# Designing a minibinder for a Rotaria kinesin light chain

The target is a kinesin light chain from Rotaria, possibly a single domain of it: MGDYLKSLCSHEKALEMLQKTLPQNHPSLANSYSNIGLVHMSMGEYTKAILCYEKALEIRQKIFPSNHPDLATSYNDMGLINAKTGEYSKALSFYEKAVEMYENAPSPDHPNLAISYNNIG

The starting design is a 75-residue minibinder: MSRASRFARRDPDEAFRAAVRLLRFVREHPELISLDGARELREAFSAAKEEAPDKDDYDEIIREFDEVIAELERQ

The predicted pose of the binder on its target:
Amino acid sequence: MGDYLKSLCSHEKALEMLQKTLPQNHPSLANSYSNIGLVHMSMGEYTKAILCYEKALEIRQKIFPSNHPDLATSYNDMGLINAKTGEYSKALSFYEKAVEMYENAPSPDHPNLAISYNNIG
Amino acid sequence: MSRASRFARRDPDEAFRAAVRLLRFVREHPELISLDGARELREAFSAAKEEAPDKDDYDEIIREFDEVIAELERQ
Repeated sequence: MGDYLKSLCSHEKALEMLQKTLPQNHPSLANSYSNIGLVHMSMGEYTKAILCYEKALEIRQKIFPSNHPDLATSYNDMGLINAKTGEYSKALSFYEKAVEMYENAPSPDHPNLAISYNNIG
Repeated sequence: MSRASRFARRDPDEAFRAAVRLLRFVREHPELISLDGARELREAFSAAKEEAPDKDDYDEIIREFDEVIAELERQ
């Protein structure tokens, strides 16, 4: 419990600094939102996690082509959080989008369908 | 009836096709899914089955996915 709070504080400070120095749709902002979303999900704060993951997805949809691995990660994150909250039809649709992106743009450098990208738990 | 109503009925069919595609992908790339992720997907398939017009199709997908979970548990 305390480790999550310390991690959340660090990520929120980083987000605040990035928001002051970066344009609104910068990849680093999306990464920051994803990190915060993951911490909230690990703490069981699913409403806050959804808001963070939605923001990351919104940014990545605007700046990345449909085959970018970070965009696929956002769809996978949305699948996971919707499954956790019982929105199973949404979860399957998001997971399917992530798989489509992986199948259409396989990259040997970063195979990134991260349905389980975080395996700490 | 409304276009929204007809579109909503097609969402369960799209969910079924997504489930089939996910099962195929996971079988081809088992290294990309963790045990916890597989369990979450299995719960999503079970919930989608309860709203499906044809539950027997989902039973087959769930059975095959349980085999994936069992294989992951042996690792």

The site spans a helical stretch of the target, from Leu80 to Glu103, and the loop that follows, from Ala105 to Ile115. It offers hydrophobic and aromatic side chains alongside several glutamates.

Every structure here, and every gain, loss or tie, is a computational estimate and not a measurement. Each mutant is compared with the template, meaning the best design so far. The first template is the starting design, which has no reliably modelled position on the target.

## The binder's second and third helices

What does asparagine do in place of Arg21, in the binder's second helix? It is predicted to weaken binding and is dropped. Neither version docks convincingly, so contacts cannot explain the difference.

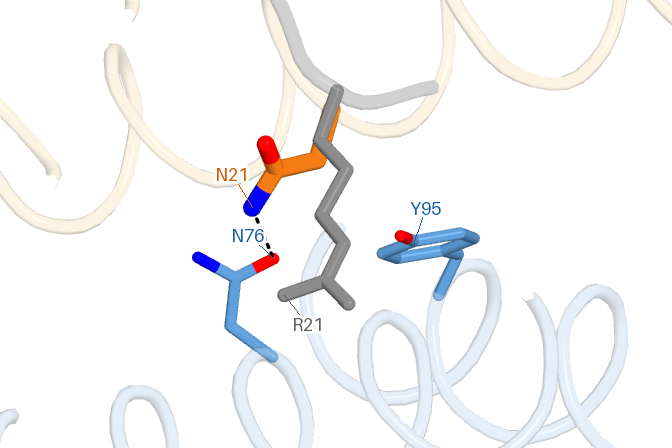
Asparagine (orange) in place of Arg21 (gray), with the old binder laid onto the new pose and target Asn76 and Tyr95 in blue. Throughout, dashed lines are the polar contacts of just the one model drawn; some don't hold up in repeat predictions, and the text doesn't count them.

How does tyrosine fare in place of Asp36, in the third helix? It scores about level with the template, which stays. The mutant does dock, with Tyr36 hydrogen bonding to target Lys84 and resting against Asn118, but these contacts bring no clear advantage.

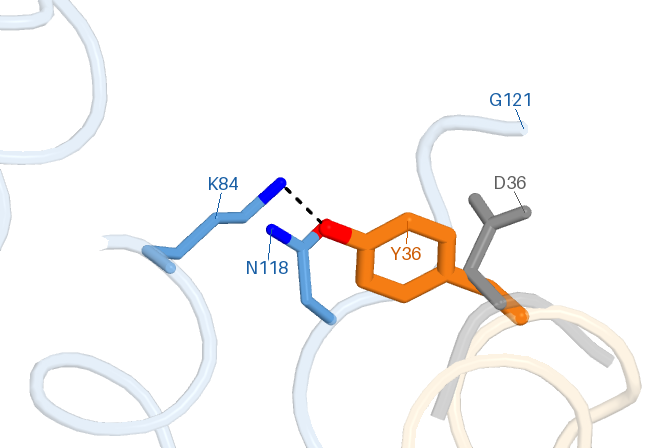
Tyrosine in place of Asp36, with target Lys84, Asn118 and Gly121.

What about isoleucine in place of Leu22, in the second helix? This mutant is predicted to improve binding greatly and becomes the template. The previously unsettled binder now docks with Ile22 against target Tyr95 and Glu96. The two side chains are equal in size and both hydrophobic, so the difference probably lies in shape.

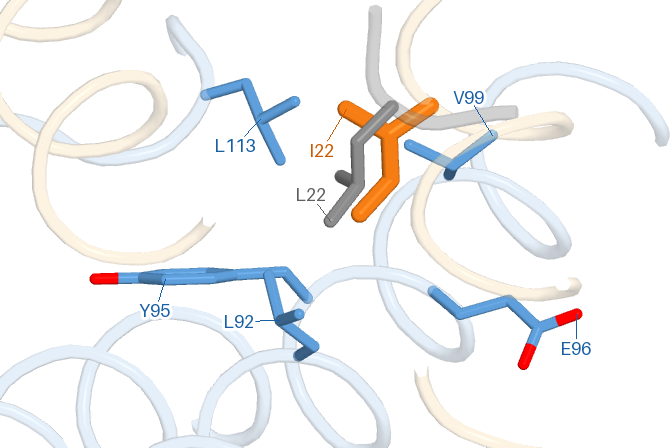
Isoleucine in place of Leu22, with target Leu92, Tyr95, Glu96, Val99 and Leu113.

## Binder residues facing the target's helix

What follows from asparagine in place of Ala18, in the second helix? It scores far below the template and is discarded. Ala18 sits against target Leu92 and Glu96, whereas the mutant has no dependable pose. A larger, polar amide probably fits poorly where a methyl group meets leucine.

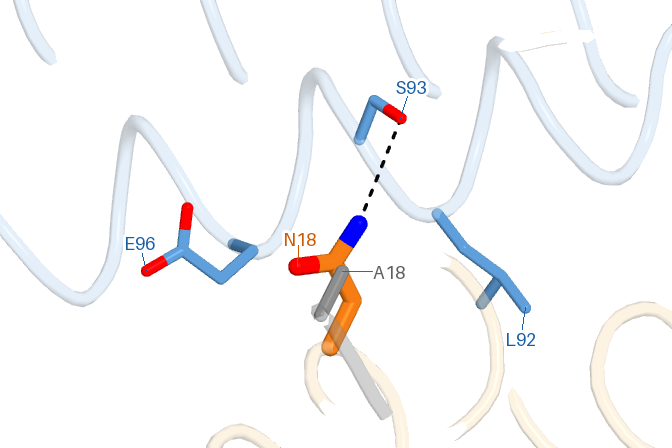
Asparagine in place of Ala18, with target Leu92, Ser93 and Glu96.

How does glutamate behave in place of Phe45, in the third helix? It is expected to hurt badly, so phenylalanine stays. The ring lies against target Leu92, and with glutamate the docking becomes uncertain. Burying a charge against that hydrophobic side chain is likely to be costly.

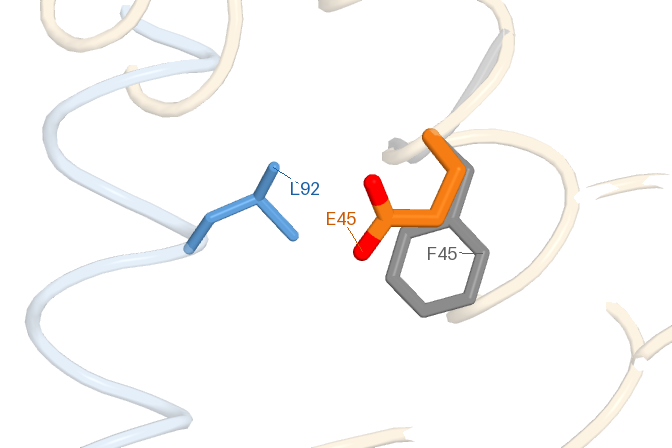
Glutamate in place of Phe45, with the mutant laid onto the earlier pose beside target Leu92.

And tyrosine in place of Leu41, on the same helix? Binding is predicted to weaken sharply, and leucine is kept. Leu41 nestles among target Tyr95, Leu113 and Ala114, while the mutant finds no settled position. That space may be too tight for a ring and its hydroxyl.

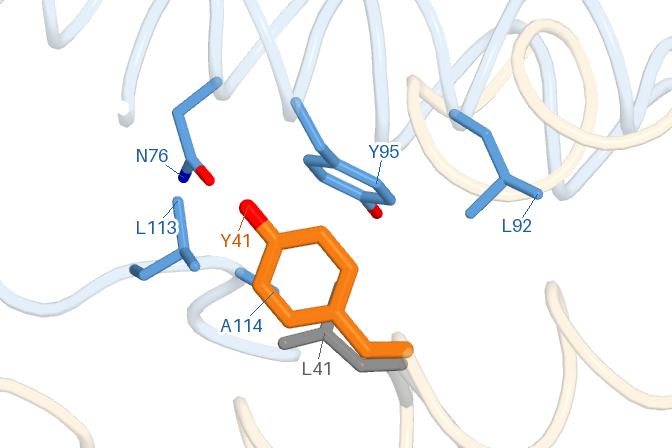
Tyrosine in place of Leu41, with the mutant laid onto the earlier pose beside target Asn76, Leu92, Tyr95, Leu113 and Ala114.

What is the effect of valine in place of Ala47, further along the third helix? The mutant underperforms in silico and is set aside. Ala47 rests on target Tyr88, and with valine the pose is no longer reliable. Valine branches next to the backbone, which may suit this helical position poorly.

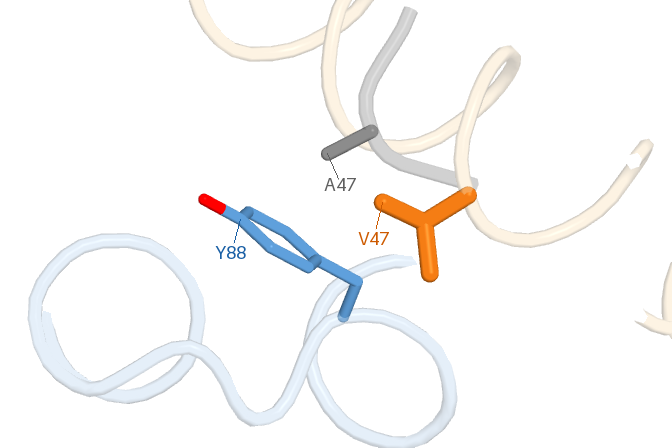
Valine in place of Ala47, with target Tyr88.

Next door, what does tyrosine do in place of Ala48? It is predicted to impair binding severely, so alanine remains. Ala48 only grazes target Tyr88 and Leu92, yet the mutant loses its defined pose. A slight contact may still leave too little room for a ring.

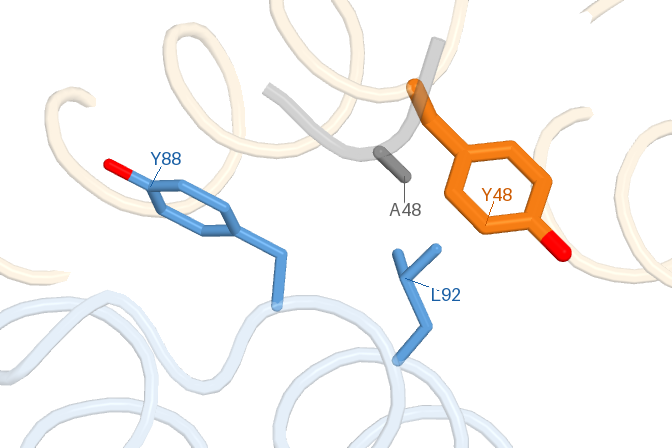
Tyrosine in place of Ala48, with target Tyr88 and Leu92.

What happens with glycine in place of Ala44, a turn earlier? It scores below the template and is not kept. Alanine's methyl group touches target Leu92, and the mutant does not dock with confidence. Glycine removes that group and tends to loosen helices, and either effect could contribute.

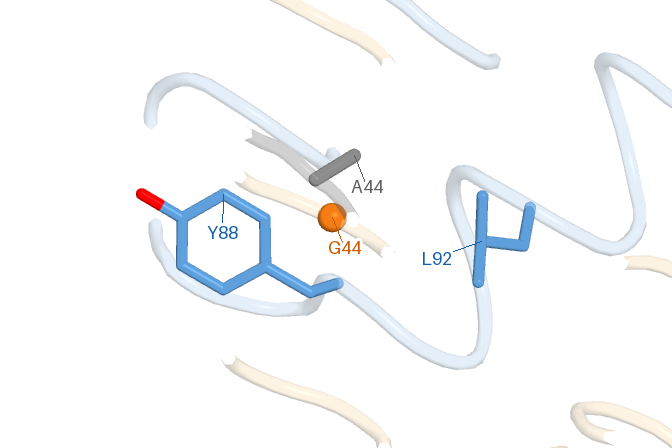
Glycine in place of Ala44, with target Tyr88 and Leu92.

## The binder's connecting loop

How does tyrosine fare in place of Leu32, in the loop between the second and third helices? It outperforms the template by a wide margin in silico and is carried forward with Ile22. Leu32 makes a backbone-to-backbone hydrogen bond with target Leu113. Tyr32 keeps that bond and also lies against target Tyr102 and His110, so its broad ring plausibly fills surface that leucine leaves unused.

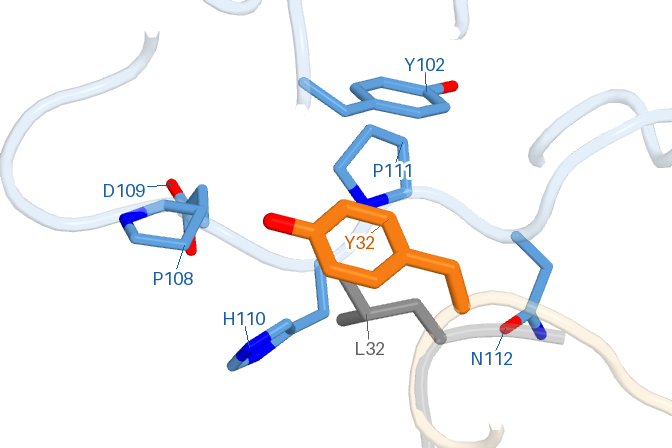
Tyrosine in place of Leu32, with target Tyr102, Pro108, Asp109, His110, Pro111 and Asn112.

What comes of glycine in place of the neighbouring Glu31? It is expected to hurt considerably, and glutamate stays. Glu31 leans on target His110, whereas glycine makes no lasting contact. The binder shifts, and target Leu113 loses both its backbone bond to binder Tyr32 and its packing with binder Ile33. A more flexible loop may hold these neighbours less well.

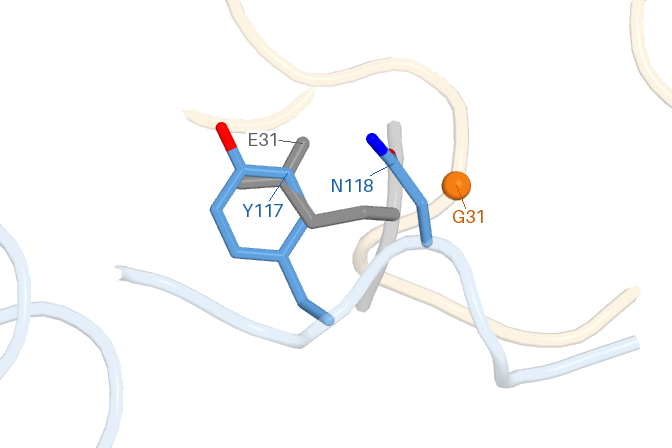
Glycine in place of Glu31, with the old binder laid onto the new pose and target Tyr117 and Asn118 drawn.

## Near the target's Tyr88 and Ser89

What does leucine do in place of Glu51, in the binder's third helix? Predicted binding is essentially unchanged, and the template stands. Glu51 only brushes target Ser89 and leucine makes no persistent contact, so little seems to be at stake here.

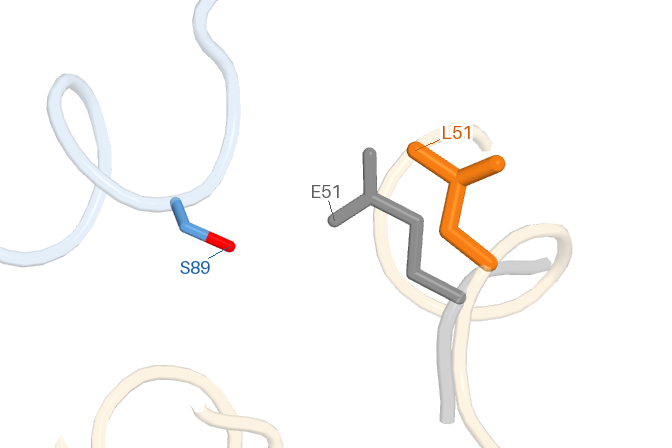
Leucine in place of Glu51, with target Ser89.

How about tyrosine in place of Ala47? It scores about the same as the template and is not adopted. Like alanine, it rests on target Tyr88, although binder Ile33 loses contact with target Leu113. Bulk alone therefore seems not to explain the valine result, though that was obtained on an earlier template.

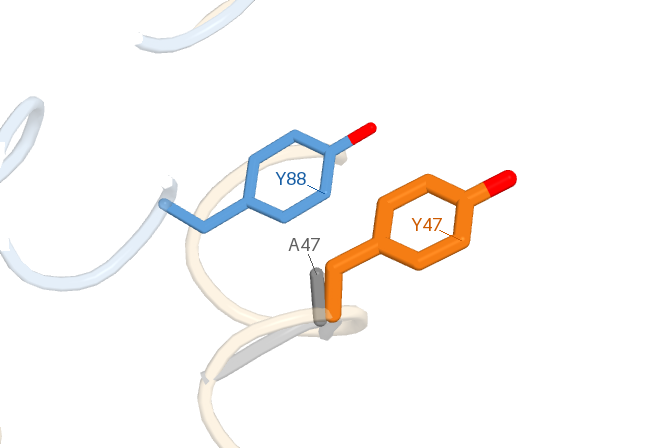
Tyrosine in place of Ala47, with target Tyr88.

## The binder's first helix

What is the outcome with tyrosine in place of Arg3? The mutant scores far below the template, so arginine is retained. Arg3 lies near target Lys97, a pairing of like charges whose removal might seem useful, yet the mutant has no trustworthy pose. The contacts do not explain this result.

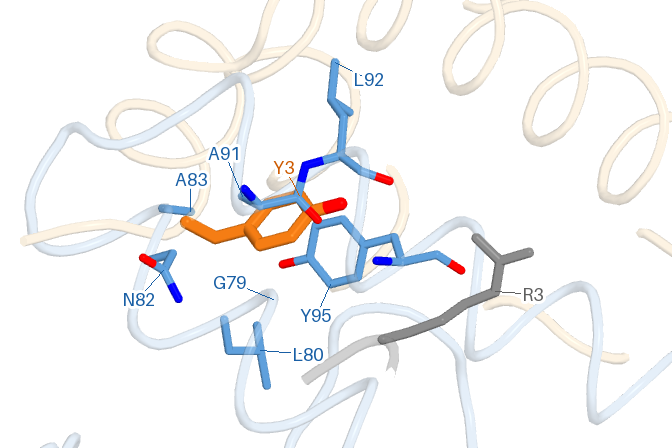
Tyrosine in place of Arg3, with the mutant laid onto the earlier pose beside target Gly79, Leu80, Asn82, Ala83, Ala91, Leu92 and Tyr95.

## Along the target's loop

What does arginine do in place of His29, in the binder's loop? It is predicted to strengthen binding and joins Ile22 and Tyr32 in the template. His29 has no regular partner, whereas Arg29 hydrogen bonds to the backbone of target Ala105. Binder Phe25 also gains contact with target Leu113, and binder Glu31 now hydrogen bonds to target Ser107 and packs against Pro108. Arginine's reach may help seat the whole loop.

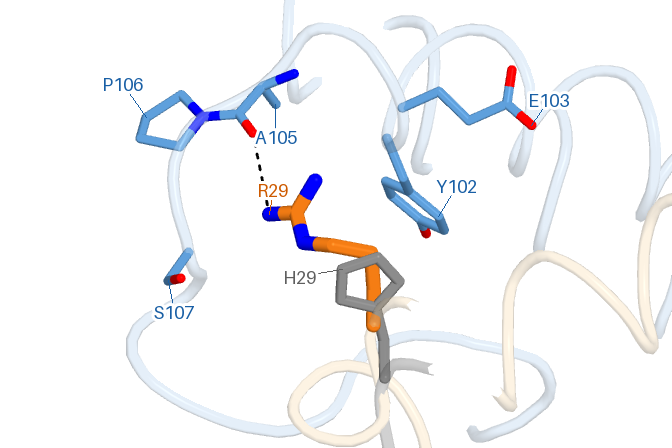
Arginine in place of His29, with target Tyr102, Glu103, Ala105, Pro106 and Ser107.

And glutamine in place of Gly37, in the third helix? It underperforms heavily in silico and is discarded. Gly37 just skims target Leu113, Ala114 and Ile115. Gln37 hydrogen bonds to target Asn76 and the backbone of Leu113 and Ala114, and packs on Leu113, but the binder moves.

In the shifted pose, binder Tyr32 and Ser34 gain contacts with target Asn112 and Ala114 respectively, and binder Glu40 forms a salt bridge with target Lys84. However, binder Arg29 and Glu31 lose their hold on target Ala105, Ser107 and Pro108. The added side chain probably pushes the binder out of a better arrangement.

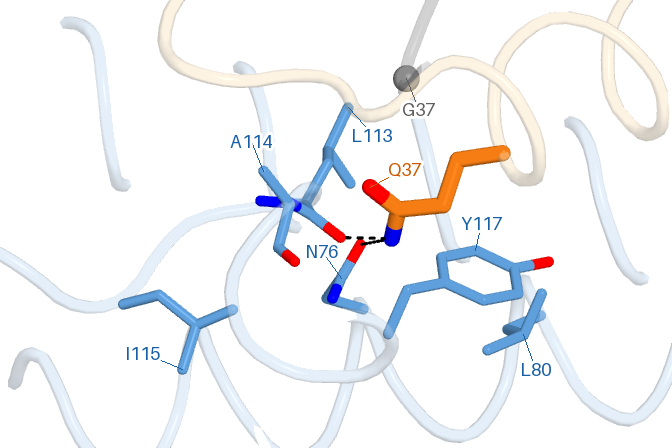
Glutamine in place of Gly37, with target Asn76, Leu80, Leu113, Ala114, Ile115 and Tyr117.

## What this target wants from a binder

The best design carries Ile22, Arg29 and Tyr32. It scores far above the start and has a confidently modelled interface: MSRASRFARRDPDEAFRAAVRILRFVRERPEYISLDGARELREAFSAAKEEAPDKDDYDEIIREFDEVIAELERQ

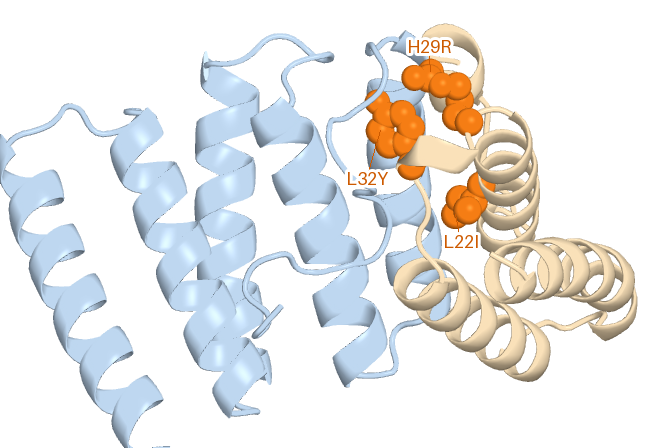
The final complex, with the target pale blue, the binder pale orange and the side chains that differ from the start as orange spheres.

The predictions favor a closely fitted hydrophobic core around target Leu92, Tyr95 and Leu113. On the binder, that means isoleucine at 22, leucine at 41, phenylalanine at 45 and small alanines at 18, 44 and 48. Binder Phe25 extends this core toward target Val99 and Tyr102, and binder Arg21 forms salt bridges with target Glu96 and Glu103, although neither is varied in this pose.

Against the target's loop, they favor a long hydrogen-bond donor at binder position 29, glutamate at 31 and an aromatic ring at 32. In the final model, binder Tyr32 packs on target Tyr102 and Pro108 and hydrogen bonds to the backbone of Pro106, Asn112 and Leu113.

Binder position 51 tolerates leucine and 47 tolerates tyrosine, without predicted gain. The predictions argue against polar groups at 18 and 45, added bulk at 37, 41 and 48, glycine at 31 and 44, valine at 47 and tyrosine at 3. They favor added contacts that preserve the hold on the target's loop over those that displace it.